The target was a beta-glucanase from the PVC group.

Target sequence: MNSNFGISTALLKTALAATTLLFALPPGYGQEIDFGDHRSSTLTSKAWDALGGGNLTAAMTYVEKCISLYQEEAKSMQASLSTFPAQEPREETFKYWALNDVGTCYFIMGEVLMKQGNTVGAKNAYDTCARDFSFAQCWDPKGWFWKPGEAAKQKSLELEYDVTTDQPTNADWPSP

Starting minibinder sequence: MLSPEQRAEREKLRRIYANYVAARGQTPANVTPAVRQEFIDDFRWMFREALGLDTDEAIEANFF

Backbone model:
């Protein structure tokens, strides 16, 4: 039984490649969104640049494209690991390119959604990064690895627990 | 000796701790060892990266 009648048809995928882009997007959108060579590293780099420039719509578009293209490979890579890959030689980490970049894209998605005021969506993106892509590692050009899943876990926990009390007087602690 | 930035991060983490234990029906003054350890485990990355506290002993000595 097909519960997603319009989505499950292979004919929609084939027709969508040419026709839907012509009708679904305004003229000029392709000029503003350059996917480059479509590699995960290119899309991730463009997502960071767009986020840093305050172009939240473009940043979201880049991370969604990266996830769409590479999430299945990233999940396969994640499932092949029981711990973080070795950081040295660096090639041991870099061979998990899809895992690393998709994990990073979910972290960037959380950052975009935070800046848009969507804290529920942001927490979901951070939780996806930390849970499903937990072994992702990224090389910072300044010369160290960082772990998107650890950063995402911190962000998710901050969203859950770093809240201001609504009480007018916040001097009542630790009054039993 | 903690830097001003590290002291700000510690204050933030202590606020988070209070809310974390409150969500479990406890207070910082009346926390069970299990909930305290759960907090340490959940926030281990922040203890290490923001405060430079790499071991449970260092966390117990310098945070609580």
């Amino acid at each position: 039984m097909n519960s997603n009648f319009g989505i499950s048809t292979a004919l929609l995928k084939t027709a969508l490649a040419a026709t839907t882009l012509l009708f679904a997007l305004p003229p000029g959108y392709g000029q503003e969104i350059d996917f480059g060579d479509h590699r995960s590293s290119t899309l991730t780099s463009k997502a960071w640049d767009a986020l840093g420039g305050g172009n939240l719509t473009a940043a979201m578009t880049y991370v969604e494209k990266c996830i769409s293209l590479y999430q299945e490979e990233a999940k396969s890579m994640q499932a092949s690991l029981s711990t973080f890959p070795a950081q040295e030689p660096r090639e041991e980490t870099f061979k998990y390119w899809a895992l690393n970049d998709v994990g990073t894209c979910y972290f960037i998605m959380g950052e975009v959604l935070m800046k848009q005021g969507n804290t529920v969506g942001a927490k979901n993106a951070y939780d996806t990064c930390a849970r499903d892509f937990s072994f992702a590692q990224c090389w910072d050009p300044k010369g160290w690895f960082w772990k998107p899943g650890e950063a995402a876990k911190q962000k998710s926990l901050e969203l859950e627990y770093d809240v201001t009390t609504d009480q007018p007087t916040n001097a009542d602690w630790p009054s039993p | 000796m903690l830097s001003p930035e590290q002291r700000a991060e510690r204050e933030k983490l202590r606020r988070i701790y209070a809310n974390y234990v409150a969500a479990r029906g406890q207070t910082p003054a009346n926390v069970t060892p299990a909930v305290r350890q759960e907090f340490i485990d959940d926030f281990r990355w922040m203890f290490r990266e923001a405060l430079g506290l790499d071991t449970d002993e260092a966390i117990e000595a310098n945070f609580f």

Every structure and binding effect described here was computed, and none was measured.

The first candidate carried K12→A/D42→T/F43→Y on the binder. K12, in the first helix, had formed a salt bridge with target E158. In the second helix, D42 had grazed target K153 and L157, and F43 had rested against L157. Predicted affinity fell relative to the starting design, which remained the incumbent. No reliable binding pose emerged. Losing the salt bridge or adding a hydroxyl beside a leucine might have hurt, but the effects could not be separated.

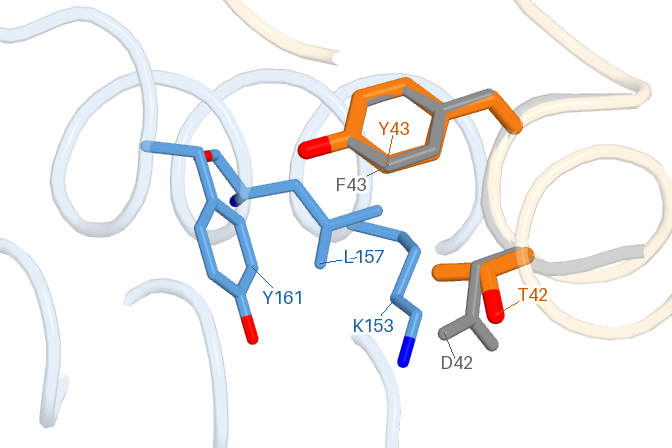
F43→Y and D42→T are overlaid on the earlier pose near target K153, L157 and Y161, with old side chains gray, new ones orange and target residues blue. Throughout, dashed lines are the polar contacts of just the one model drawn; only those that persist from model to model count as bonds in the text.

The next candidate, K12→N/A23→Y/F43→Y, revisited the binder's contacts with target E158 and L157 and enlarged an alanine that had just reached target Y161. These replacements rendered the binder less potent in the prediction. Its placement was uncertain. Both candidates so far had removed K12 and put tyrosine at 43, making those changes suspects without isolating either.

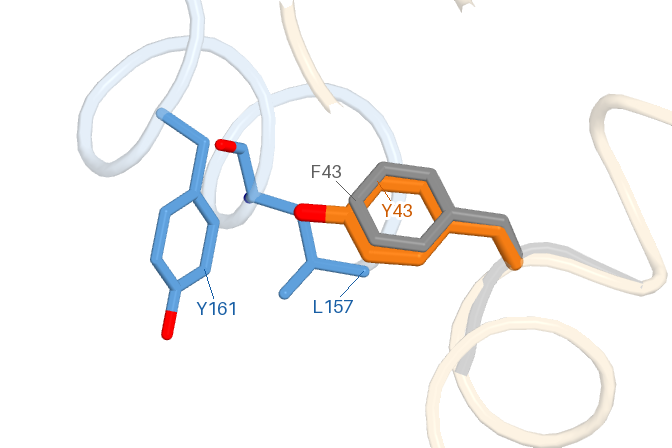
F43→Y is overlaid on the earlier pose beside target L157 and Y161.

R44→K/M46→A/E49→F changed the binder's second helix, where M46 had leaned on target Q154 and the other two had lacked steady partners. With these replacements, the modelled interaction was reinforced, and the candidate became the incumbent. F49 now lay against target W144, the A46 backbone hydrogen-bonded to Q154, and K44 brushed E150 and Q154. Elsewhere, binder D42 gained a salt bridge with target K153 and packing against L157, and A23 settled onto target Y161. Binder R48 lost its bridge to E150, and K12 its packing against E158. Pairing phenylalanine with tryptophan plausibly helped, though the credit belonged to the set.

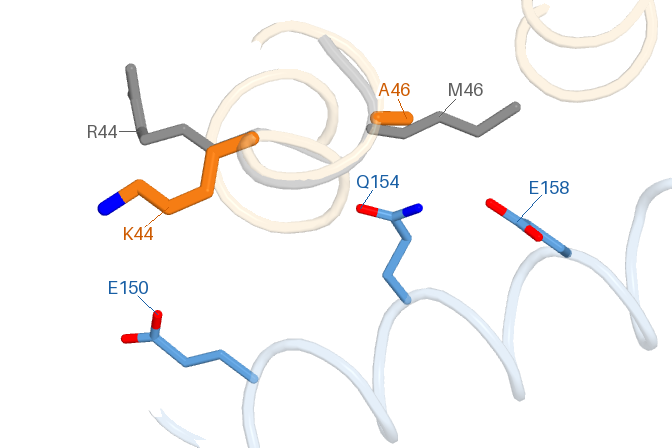
M46→A and R44→K appear near target E150, Q154 and E158, with the old binder overlaid on the new pose.

D42→A removed the binder side chain that now engaged target K153 and L157. With alanine in place, the binder was expected to bind about as well, and the incumbent stayed. A42 only skimmed target Q154 and L157, and binder F49 left W144, while binder R24 gained a hydrogen bond to Y161. The salt bridge seemed dispensable, perhaps because other contacts compensated.

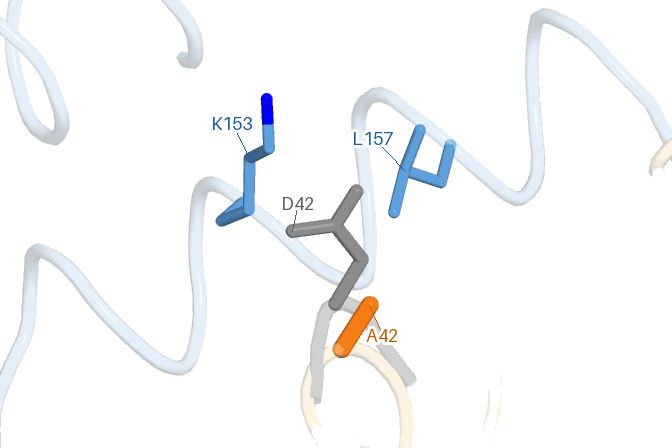
D42→A is shown beside target K153 and L157.

N19→S shortened a first-helix residue that had nestled against target Y161 and hydrogen-bonded to Q167 and to the backbone of Y161 and V163. Upon this replacement, the complex was predicted to form far less readily. No dependable pose remained. An asparagine amide can donate and accept hydrogen bonds through separate atoms, and serine probably could not span the same partners.

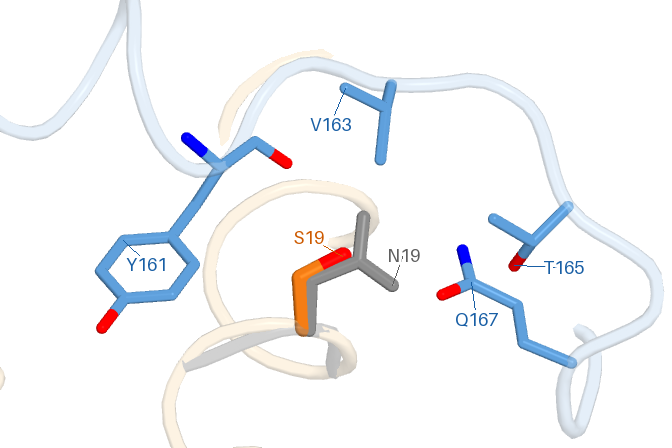
N19→S is overlaid on the earlier pose among target Y161, V163, T165 and Q167.

P28→I altered a binder loop residue resting on target W173. Computed affinity roughly matched that of the incumbent, which was kept. Isoleucine touched target P168 and D172 as well as W173, while binder W45 lost its packing against target W146. The broader loop contact may have been offset by that loss, or may simply have been worth little.

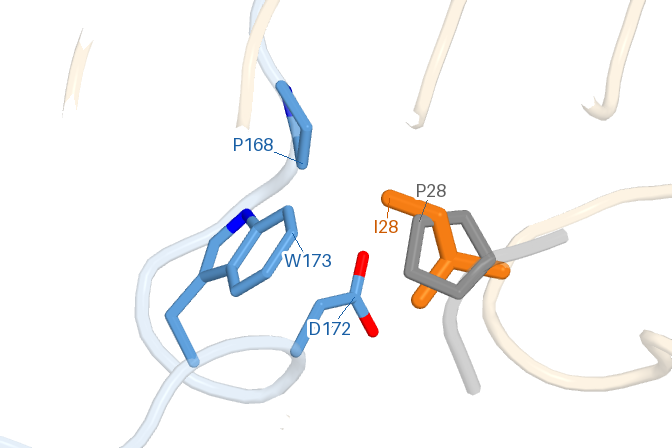
P28→I is shown with target P168, D172 and W173.

F64→L changed the binder's last residue, which had made only glancing contact with target W173. The replacement left the binder about as potent in the prediction and was not retained. Leucine had no persistent contact with the target, suggesting that the terminal ring had contributed little.

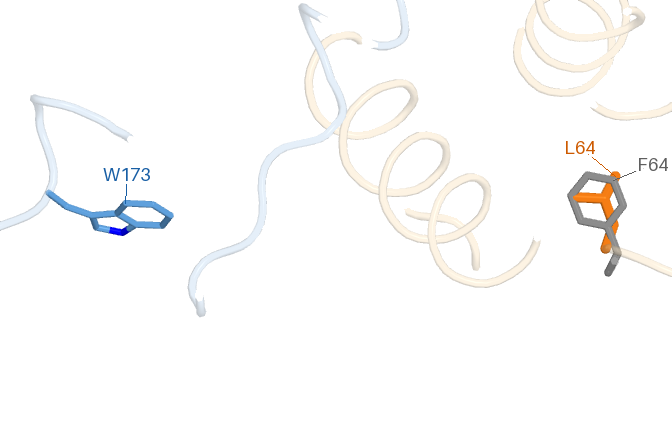
F64→L is shown near target W173.

R14→K kept the positive charge of a first-helix residue that had lain against target W173. The modelled interaction was essentially undisturbed, and the incumbent stood. Lysine made no steady contact, and binder W45 again came away from target W146. Arginine's flat guanidinium group suits an aromatic face, but here that pairing appeared optional.

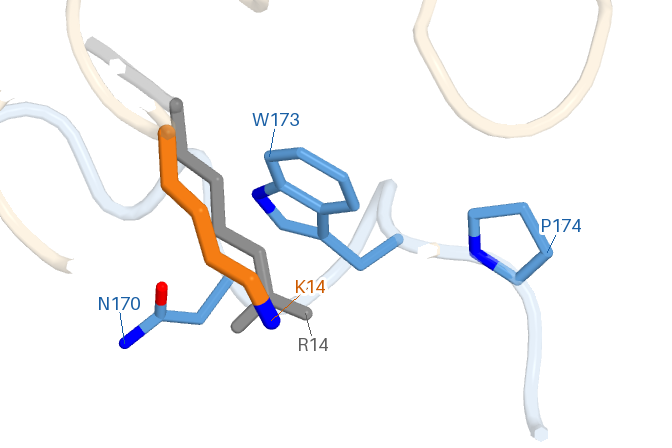
R14→K is shown with target N170, W173 and P174.

Y20→F removed just the hydroxyl from a first-helix tyrosine set against target Y161. With phenylalanine in place, the binder was expected to bind far worse. It could not be placed with confidence. The hydroxyl apparently mattered, but the contacts did not explain why, since Y20 had shown no hydrogen bond to the target.

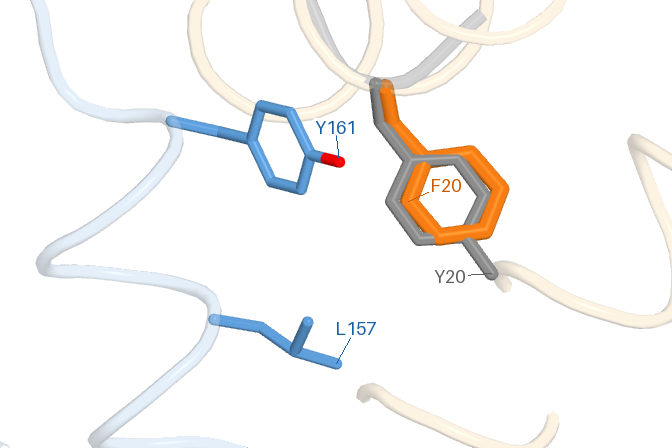
Y20→F is overlaid on the earlier pose beside target L157 and Y161.

K12→A then came alone, trimming a binder lysine that in this incumbent lay against target D162. Upon the replacement, the complex was predicted to form less readily. Alanine had no lasting contact with the target. A long, positive side chain probably suited the acidic patch around target E158 and D162, even without a steady salt bridge.

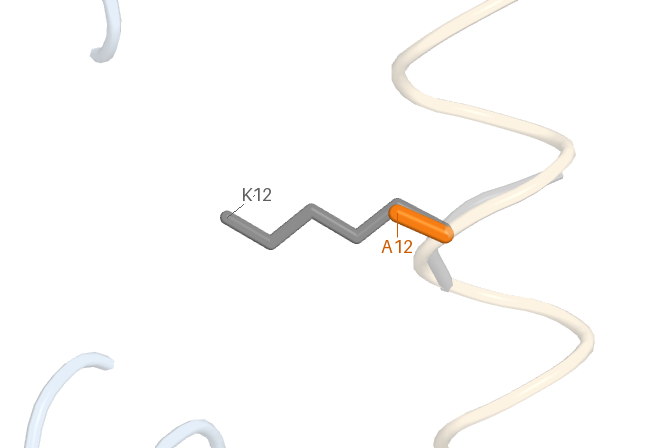
K12→A appears with the old binder overlaid on the new pose and no target residue close enough to draw.

K12→A/R48→A/F63→R combined that replacement with two others. Binder R48 had grazed target W144, and F63, in the third helix, had rested on target W173. Predicted affinity dropped far below the incumbent's, and no trustworthy pose emerged. Because K12→A alone had cost less, one or both of the other replacements probably added to the damage.

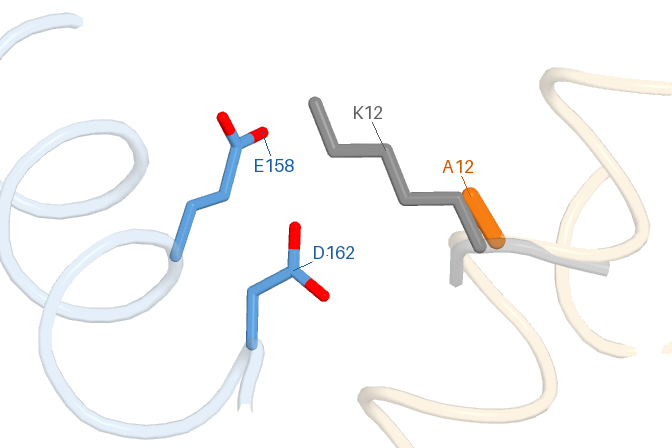
K12→A is overlaid on the earlier pose near target E158 and D162.

A46→F put a ring on the binder residue whose backbone hydrogen-bonded to target Q154. It rendered the binder more potent in the prediction, and this candidate became the incumbent. F46 kept the backbone bond and packed against target Q154 and E158, although binder W45 lost its packing on W146. Glutamine and glutamate have nonpolar stems beneath their polar tips, and the ring likely covered surface there that alanine could not reach.

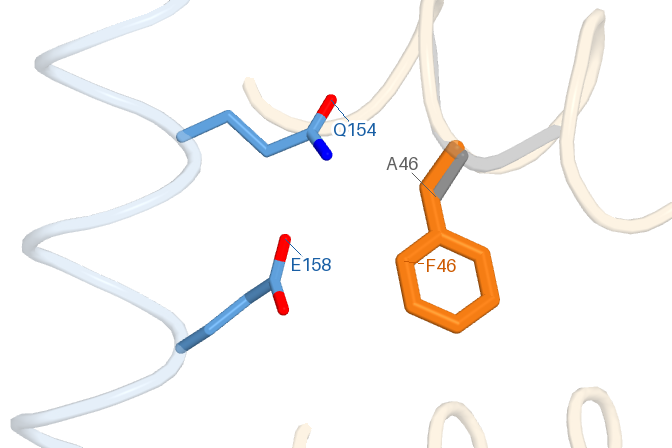
A46→F appears beside target Q154 and E158, with the old binder overlaid on the new pose.

D42→W exchanged the binder aspartate that paired with target K153 and touched L157 for a bulky aromatic residue. Due to this replacement, the modelled interaction was severely undermined, and the pose became uncertain. Alanine had been tolerated here in the previous incumbent, so crowding seemed a likelier cause than the missing charge.

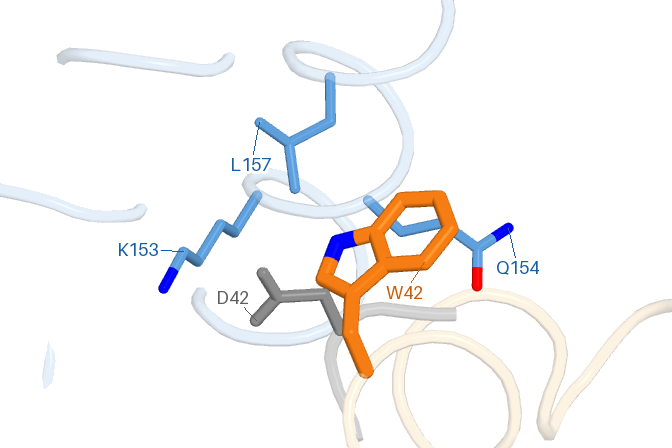
D42→W is overlaid on the earlier pose near target K153, Q154 and L157.

Y20→R placed a flexible, positive side chain where the binder's tyrosine had met target Y161. With arginine in place, the binder was expected to bind far worse. It adopted a different pose, with R20 forming a salt bridge to target E160 but lying near the like charge of K153. The new bridge evidently did not make up for that repulsion and the loss of the tyrosine.

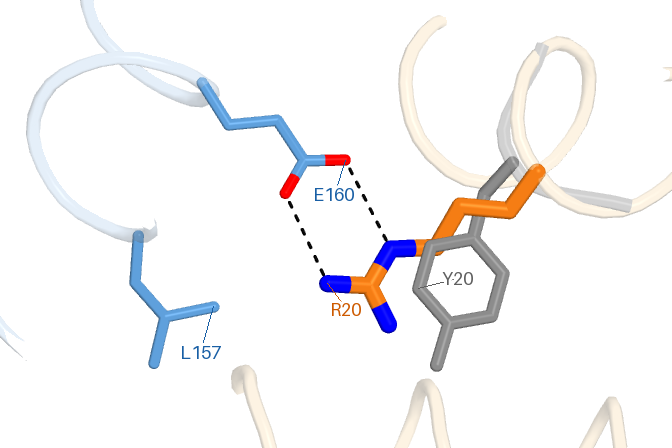
Y20→R appears near target L157 and E160, with the old binder overlaid on the new pose.

I16→T changed a first-helix residue tucked against target E158, Y161 and D162. Upon this replacement, the complex was predicted to form much less readily, with no convincing pose. Threonine branches like isoleucine but is smaller and polar, so it probably could not cover the tyrosine ring and the neighboring carbon stems as well.

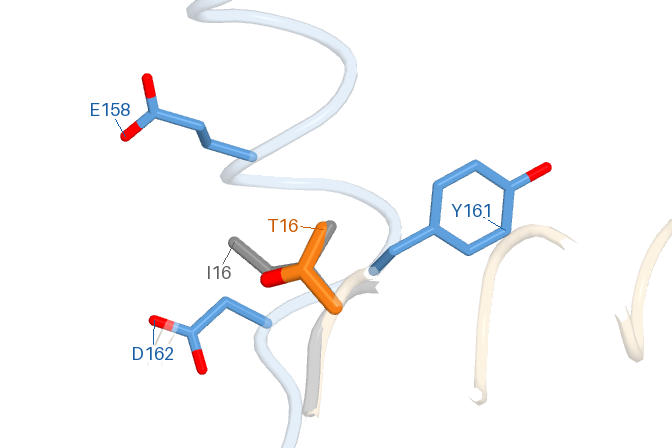
I16→T is overlaid on the earlier pose among target E158, Y161 and D162.

W45→Y swapped aromatic residues in the binder's second helix. The tryptophan had hydrogen-bonded to target E150 and, through its backbone, to Q154. Predicted affinity rose far above the incumbent's, and the candidate took its place. Y45 fitted against target W146, E150 and A151, kept a hydrogen bond to E150 and added one to the backbone of K147, while the Q154 bond disappeared. The smaller ring probably seated better, with its hydroxyl placed to reach the target's main chain.

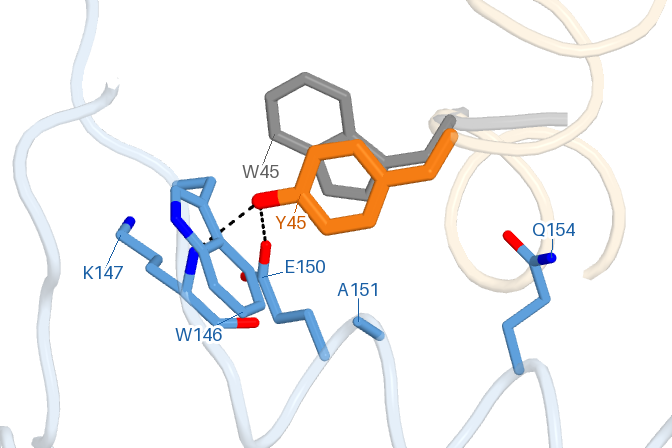
W45→Y is shown with target W146, K147, E150, A151 and Q154.

A29→N enlarged a binder loop residue that had lightly touched target D172. It made the binder neither clearly more nor less potent in the prediction, and the incumbent stayed. N29 lay against target N170 and W173, and binder R14 picked up P174. As at position 28, extra contact with this stretch of the target seemed to bring little.

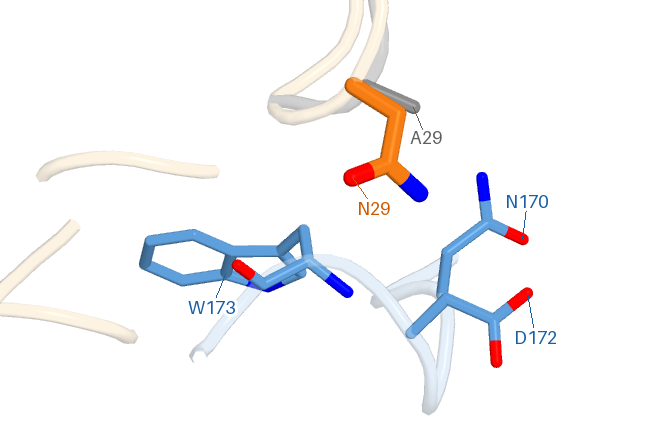
A29→N appears near target N170, D172 and W173, with the old binder overlaid on the new pose.

A23→G/F43→R/F63→Q changed a nonpolar residue in each binder helix. A23 had sat against target Y161, F43 against Q154 and L157, and F63 against W173. Due to these replacements, the computed interaction was greatly undermined, and no reliable pose remained. Glycine might have loosened its helix, and the polar side chains might have spoiled the packing, but no single cause could be assigned.

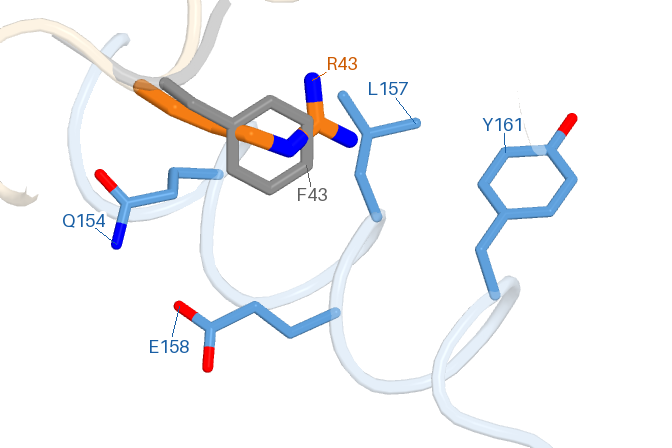
F43→R is overlaid on the earlier pose near target Q154, L157, E158 and Y161.

The best design overall therefore carried R44→K/W45→Y/M46→F/E49→F, with position 46 reached by way of alanine. It was predicted to bind far better than the start, through a confidently modelled interface.

Final sequence: MLSPEQRAEREKLRRIYANYVAARGQTPANVTPAVRQEFIDDFKYFFRFALGLDTDEAIEANFF

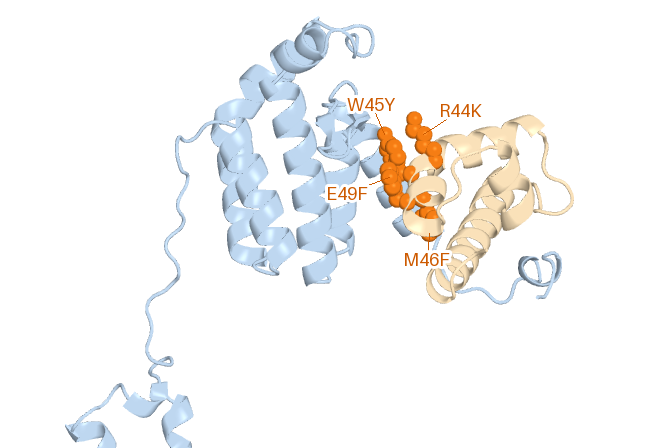
The final complex is shown with the target pale blue, the binder pale orange and the side chains that differ from the start as orange spheres.

The predictions favored a binder that held this target mainly with two helices. On the first, they favored hydrophobic I16 and tyrosine at 20 against target Y161, the N19 amide reaching the target backbone, and positive K12 beside target E158 and D162. Binder R15 also bridged to D162, though it was never varied.

On the second helix, they favored aromatic side chains, most clearly tyrosine at 45, packing and hydrogen-bonding among target W146, K147, E150 and A151, and phenylalanine at 46 over Q154 and E158. Binder F43 on L157, F49 on W144 and K44, finally salt-bridged to E150, completed this face, although none was tested alone.

Single replacements at binder positions 14, 28, 29 and 64, around target W173, made little predicted difference, as did alanine at 42. The predictions argued against tryptophan's bulk at 42, against shortening K12, I16 or N19, and against giving up Y20, even for phenylalanine. Every combination that replaced F43 or F63 also fared worse, so the predictions tentatively favored keeping both rings.